Interviewer: One arginine stands out among the glutamates and hydrophobic side chains on a helical face of our target, a Myxococcota protein containing a putative MazG NTP pyrophosphohydrolase catalytic core domain.

The target sequence is: MKASVIRKLAKEHTLEELEAGAESIAENETDTLGVEGDDLGEKLTHVMLAIRIVSRMNAGEDLKDAFRAEMSAVREILENE

The binder is a nanobody, starting as: QVQLQESGGGLVQAGGSLRLSCAASGRPEIKIEVGWFRQAPGKEREFVAAVLSYVTVTYYADSVKGRFTISRDNAKNTVFLQMNSLKPEDTAVYYCAGRIYFPLNYGEGTFDYWGKGTQVTVSS

Folding the sequences together gives this model.
Amino acid sequence: MKASVIRKLAKEHTLEELEAGAESIAENETDTLGVEGDDLGEKLTHVMLAIRIVSRMNAGEDLKDAFRAEMSAVREILENE
Amino acid sequence: QVQLQESGGGLVQAGGSLRLSCAASGRPEIKIEVGWFRQAPGKEREFVAAVLSYVTVTYYADSVKGRFTISRDNAKNTVFLQMNSLKPEDTAVYYCAGRIYFPLNYGEGTFDYWGKGTQVTVSS
């Protein structure tokens, strides 16, 4: 998982585009967005986290704050394992 | 730390229905992907169903397709498994499980958080 890939996706795509891309990976094993990742699972993880960021941006947060919030939350979950 | 709690298990007659709930707590601002597994006595734990957050993608084990429906409540952090047309072979402990990563497989080793399980018993 690479934070720079997630930020780029959130910056370059709308929520609708990201949702369609996630669905294509999950249902059809097809990456329509050209997402960076070592496999389809990592690609899907990048897209799903970008969806969370864009959802915050659509609610009024700027990219920097939305990105920090989501990456901080992910880090906390992983460290509490 | 995310905590998962199942509810809704019980005893039901063959052909009947039950609805299981999986509630996530501990970190309500963090949404995780949730799936259901089950384990019958003397058998390995097996995948039942999963739903992806934010999109309408669901996946089912072949043995439950057409009978079970997984859904997510918009009230957040709760996932349901509607079980219809229950058979004695569905008797098992049902576990909800959670993960942050989305590998395109549903092996139990890909899930990081587990509930304690709820017993479902289907009598003939």
């Amino acid at each position: 998982m690479k934070a720079s890939v997630i930020r780029k996706l959130a910056k370059e795509h709308t929520l609708e585009e990201l949702e369609a891309g996630a669905e294509s990976i999950a249902e059809n094993e097809t990456d329509t967005l050209g997402v960076e990742g070592d496999d389809l699972g990592e690609k899907l993880t990048h897209v799903m986290l970008a969806i969370r960021i864009v959802s915050r941006m659509n609610a009024g947060e700027d990219l920097k704050d939305a990105f920090r919030a989501e990456m901080s939350a992910v880090r906390e979950i992983l460290e509490n394992e | 730390q995310v905590q998962l709690q199942e509810s809704g298990g019980g005893l039901v007659q063959a052909g009947g229905s039950l609805r299981l709930s999986c509630a996530a707590s501990g970190r309500p601002e963090i949404k995780i992907e949730v799936g259901w597994f089950r384990q019958a006595p003397g058998k390995e734990r097996e995948f039942v169903a999963a739903v992806l957050s934010y999109v309408t993608v669901t996946y089912y084990a072949d043995s439950v397709k057409g009978r079970f429906t997984i859904s997510r409540d918009n009230a957040k952090n709760t996932v349901f498994l509607q079980m219809n047309s229950l058979k004695p072979e569905d008797t098992a402990v049902y576990y909800c499980a959670g993960r942050i990563y989305f590998p395109l497989n549903y092996g139990e080793g890909t899930f990081d958080y587990w509930g304690k399980g709820t017993q479902v018993t289907v009598s003939s």

How should we read the outcomes?

Designer: Each reflects how a computed structure portrays the interface, and neither structures nor outcomes are measured. Residues are numbered sequentially along each chain, without an antibody scheme. At the outset, the nanobody has no reliable placement on the target.

Interviewer: What happens with L52→E + Y113→D, in the binder's CDR2 and CDR3 loops?

Designer: The modelled interface deteriorates, so the starting sequence remains the working design. Both changes add negative charge, which might suit an acidic surface poorly, but neither design is placed firmly enough to confirm that.

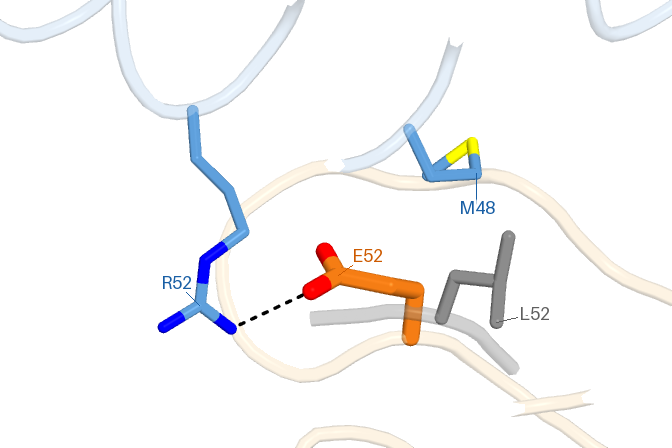
L52→E near target M48 and R52, with the old binder laid onto the new pose, the old side chain gray, the new one orange and target residues blue. In every panel, a dashed line is a polar contact in that particular model; the text follows the consensus of the predictions, so the two can differ.

Interviewer: And L104→I in CDR3?

Designer: This mutant also makes the modelled interface deteriorate, and leucine stays. Isoleucine branches closer to the backbone, but there are no dependable contacts to explain the difference.

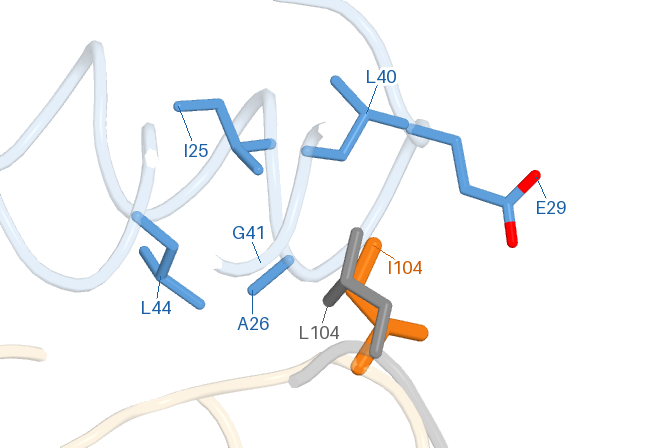
L104→I with target I25, A26, E29, L40, G41 and L44.

Interviewer: What about Y101→A + P103→E in the same loop?

Designer: Again the modelled interface deteriorates, and neither change is kept. The pair removes an aromatic ring and swaps proline for an acid. With the pose still uncertain, I cannot say which matters.

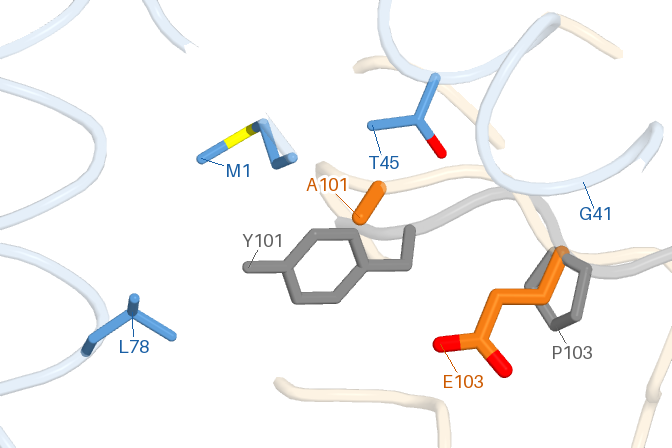
Y101→A + P103→E with target M1, G41, T45 and L78.

Interviewer: How does Y101→W fare?

Designer: The modelled interface is essentially unchanged. A larger ring leaves the placement unresolved, and the working design keeps tyrosine.

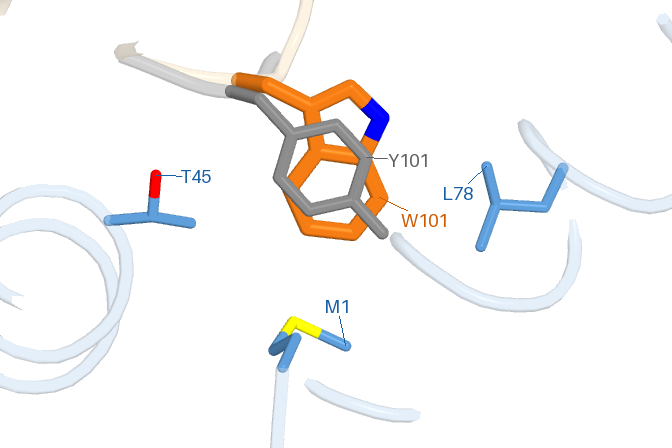
Y101→W with target M1, T45 and L78.

Interviewer: And P103→S?

Designer: The modelled interface improves, and this mutant becomes the working design. The nanobody now takes a credible pose, although its S103 makes no consistent contact with the target. Proline restricts the backbone, so replacing it may let CDR3 position its other residues better.

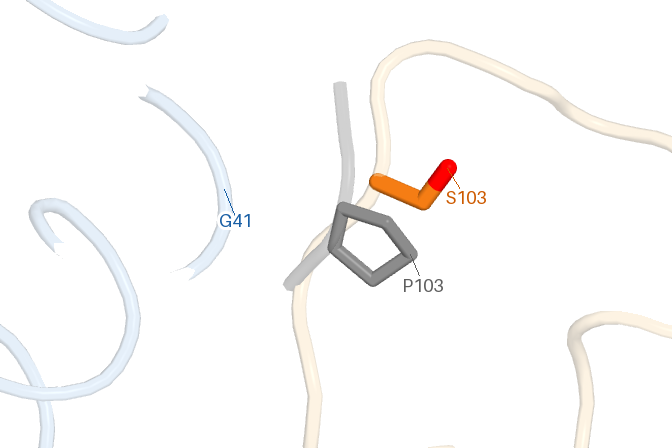
P103→S near target G41.

Interviewer: In CDR1, what comes of R27→N + I30→W?

Designer: The modelled interface deteriorates, so both are dropped. In the working design, binder R27 forms a salt bridge with target E76, while I30 rests against target R52, A73, V74 and I77. The mutant loses its defined pose. The missing charge or the bulky tryptophan could each be responsible.

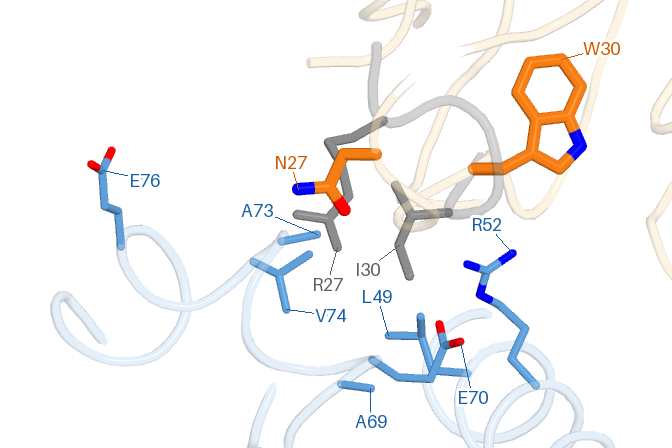
R27→N + I30→W with target residues including R52, A73, V74 and E76.

Interviewer: Back in CDR3, what about F102→L + G107→S?

Designer: With this pair the modelled interface improves, and both carry forward. Binder F102 lies against target L44 and has a backbone hydrogen bond to target T45. Leucine preserves these and adds packing on target T45 and M48. Elsewhere, binder L52 now meets target L44 and M48, and binder Y101 meets target E42. Leucine may fit the helix better than a flat ring does. Position 107 has no stable target contact before or after, but serine could shape the loop, so the credit belongs to the pair.

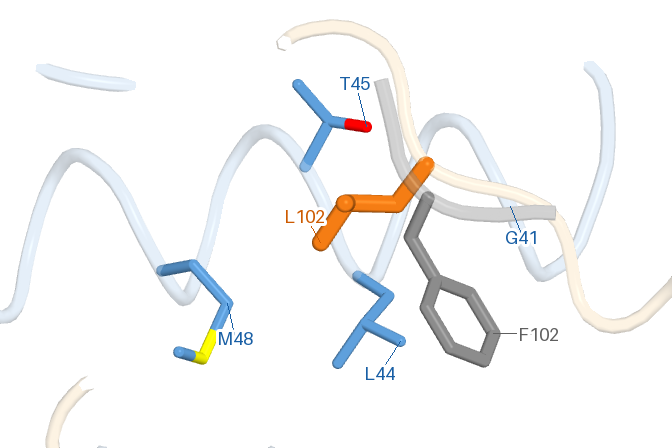
F102→L with target G41, L44, T45 and M48.

Interviewer: What does L52→I do in CDR2?

Designer: The modelled interface deteriorates, and we keep leucine. It reaches both L44 and M48 on the target, whereas isoleucine reaches only M48. Binder L102 also loses its packing against target T45. Since the two side chains are isomers, shape appears to matter here beyond hydrophobicity.

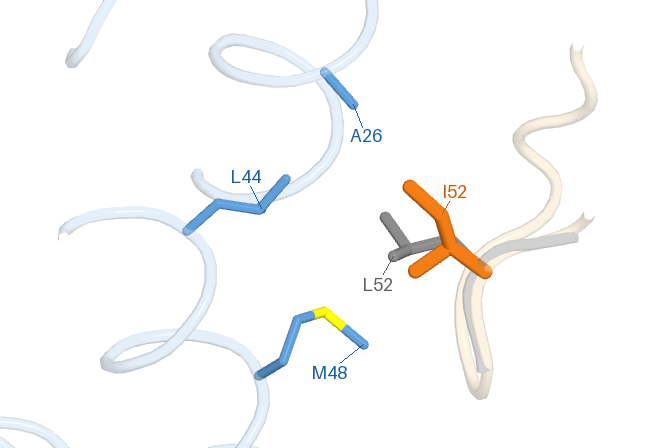
L52→I with target A26, L44 and M48.

Interviewer: And Y59→P, further along CDR2?

Designer: The modelled interface deteriorates sharply, so tyrosine stays. Binder Y59 hydrogen-bonds to the backbone of target A26, and the mutant cannot be placed reliably. Proline has no hydrogen-bond donor and may also distort the binder's local backbone.

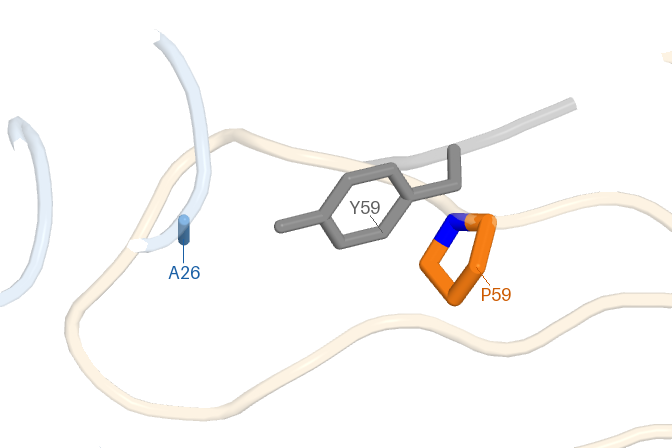
Y59→P beside target A26.

Interviewer: How about I30→L + L104→M, spanning CDR1 and CDR3?

Designer: The modelled interface improves, and both join the working design. By this stage binder I30 has no persistent target contact, while leucine settles against target A73. Binder L104 touches target E29 and L40, and methionine retains only L40. Packing also disappears between binder V2 and target I77, and between binder L52 and target L44. The new A73 contact may help, but this mixed picture does not fully explain the gain.

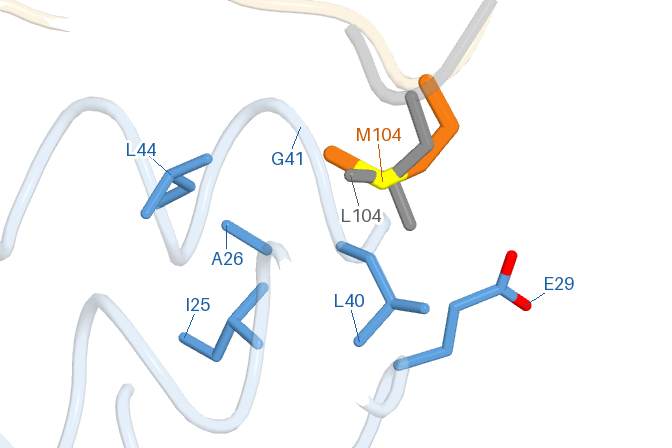
L104→M with target I25, A26, E29, L40, G41 and L44.

Interviewer: What follows from T56→V in CDR2 together with L102→G in CDR3?

Designer: A large deterioration of the modelled interface, and neither is retained. Binder T56 only grazes target E23 and E27, whereas L102 sits against target L44 and T45 and has its backbone hydrogen bond to T45. The mutant has no settled pose. I suspect the glycine, which removes the side chain and loosens the loop, but the changes are not separated.

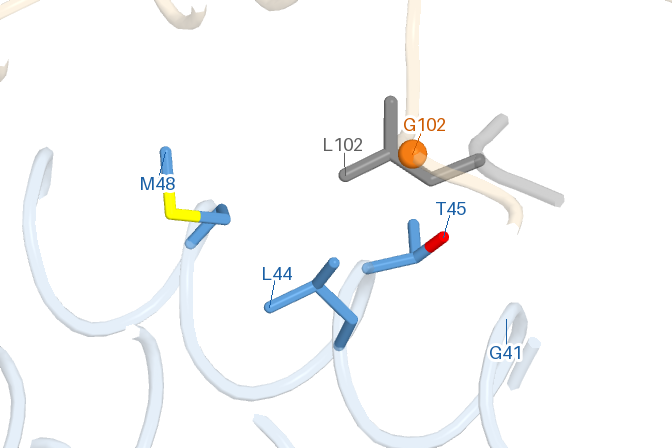
L102→G laid onto the earlier design's pose, with target G41, L44, T45 and M48.

Interviewer: And L52→I + T56→S, both in CDR2?

Designer: The modelled interface deteriorates markedly, leaving the working design as it is. Isoleucine keeps leucine's contact with target M48, while serine loses threonine's light touch on target E23 and E27. Binder R27 and Y113 even gain packing against target I77, and Y113 hydrogen-bonds to target E81. The direction agrees with L52→I alone, but the contacts do not explain the size of the drop.

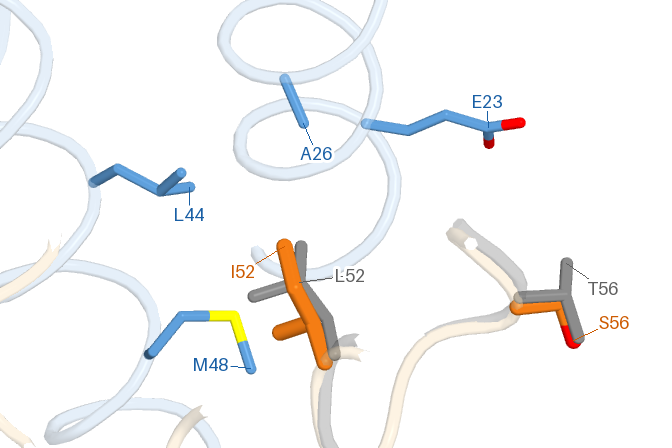
L52→I + T56→S with target E23, A26, L44 and M48.

Interviewer: What about L52→A?

Designer: Here too the modelled interface deteriorates severely, and leucine remains. Its packing against target M48 gives way to an uncertain pose for the whole binder. Alanine is probably too short to cover that hydrophobic surface.

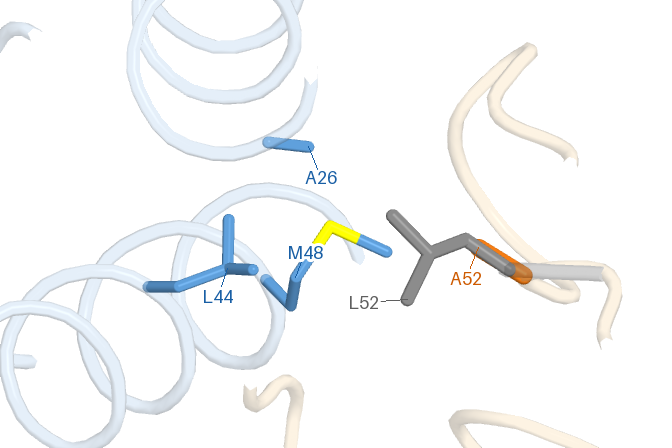
L52→A laid onto the earlier design's pose, with target A26, L44 and M48.

Interviewer: How does E29→D fare in the binder's CDR1?

Designer: The modelled interface holds about level, so the change is not adopted. Either acid has a backbone hydrogen bond to target R52, the arginine you mentioned, and aspartate adds a salt bridge. Binder Y54 gains a hydrogen bond to that arginine too, but binder V55 loses contact with target M48. The gains and the loss may offset each other.

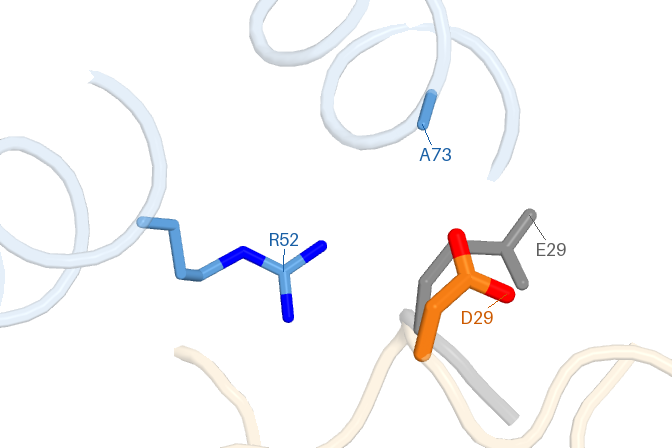
E29→D with target R52 and A73.

Interviewer: And I32→F in that loop?

Designer: The modelled interface improves, and phenylalanine enters the working design. Isoleucine contacts target M48 and L49, and the ring extends that coverage to R52. Binder E29 now packs against the same arginine, Y54 hydrogen-bonds to it, and binder L52 regains target L44. Binder V55, I100 and L102 lose packing with target M48, I77 and T45, respectively. A broad ring plausibly suits this spot because it can span neighbouring turns of the helix.

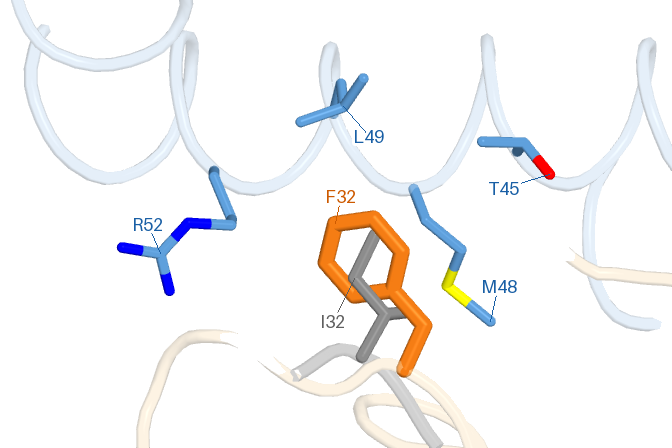
I32→F with target T45, M48, L49 and R52.

Interviewer: What happens with E29→D + K31→I, also in CDR1?

Designer: The modelled interface improves, and both are kept. Aspartate preserves the packing and backbone hydrogen bond with target R52 and adds a salt bridge. Neither residue at binder position 31 has a lasting target contact. Binder L30 gains packing with target R52, and I100 with target I77, while binder V57 and Y59 lose packing with target E23 and A26, respectively. Binder R27 also comes near target R52, a possible repulsion. E29→D alone makes little difference in the earlier design, so the gain may involve K31→I, the presence of F32, or their combination with aspartate.

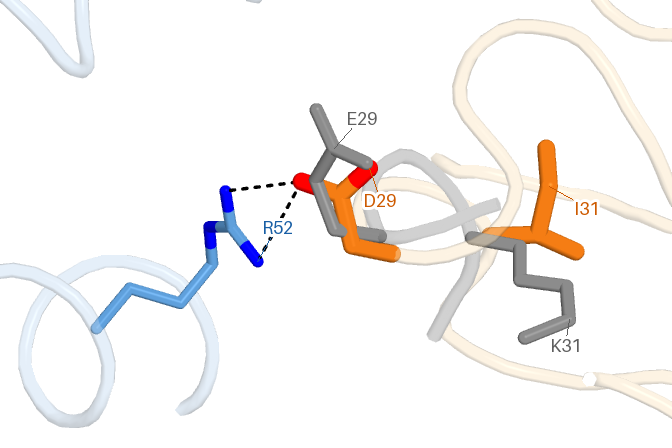
E29→D + K31→I with target R52.

Interviewer: Which design comes out best overall?

Designer: This working design, carrying E29→D + I30→L + K31→I + I32→F + F102→L + P103→S + L104→M + G107→S. Its modelled interface is greatly improved over the start and is predicted with confidence.

Its sequence is: QVQLQESGGGLVQAGGSLRLSCAASGRPDLIFEVGWFRQAPGKEREFVAAVLSYVTVTYYADSVKGRFTISRDNAKNTVFLQMNSLKPEDTAVYYCAGRIYLSMNYSEGTFDYWGKGTQVTVSS

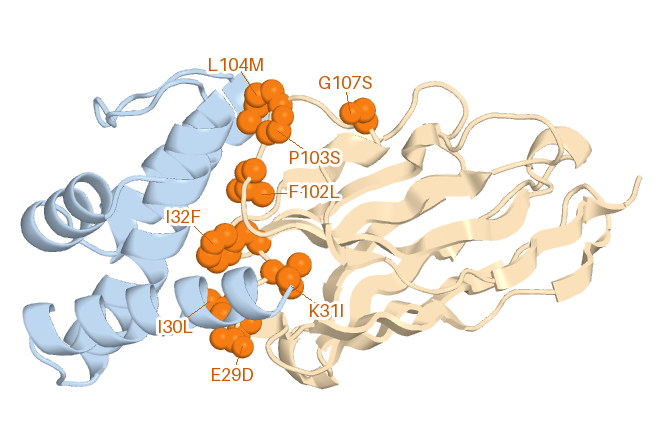
The final complex, with the target pale blue, the binder pale orange and side chains that differ from the start as orange spheres.

Interviewer: So what does this target want from a binder?

Designer: The predictions favor well-fitted hydrophobic cover over target L44, M48 and L49, supplied by leucines at binder positions 52 and 102 and phenylalanine at 32. Around target R52, they favor a mix of packing and polar partners: binder D29 provides a salt bridge, Y54 a ring and a hydrogen bond, and L30 an aliphatic side chain that also reaches target A73 and I77. At the edges, binder Y59 hydrogen-bonds to the backbone of target A26, Y101 does so with target E42, and M104 covers target L40. Serine is preferred to proline at binder position 103, even without a direct contact.

They disfavor shortening or rebranching binder L52, and putting proline at 59. Glycine at 102, tryptophan at 30 and acids at 52, 103 or 113 are also suspect, although each appears only alongside another change.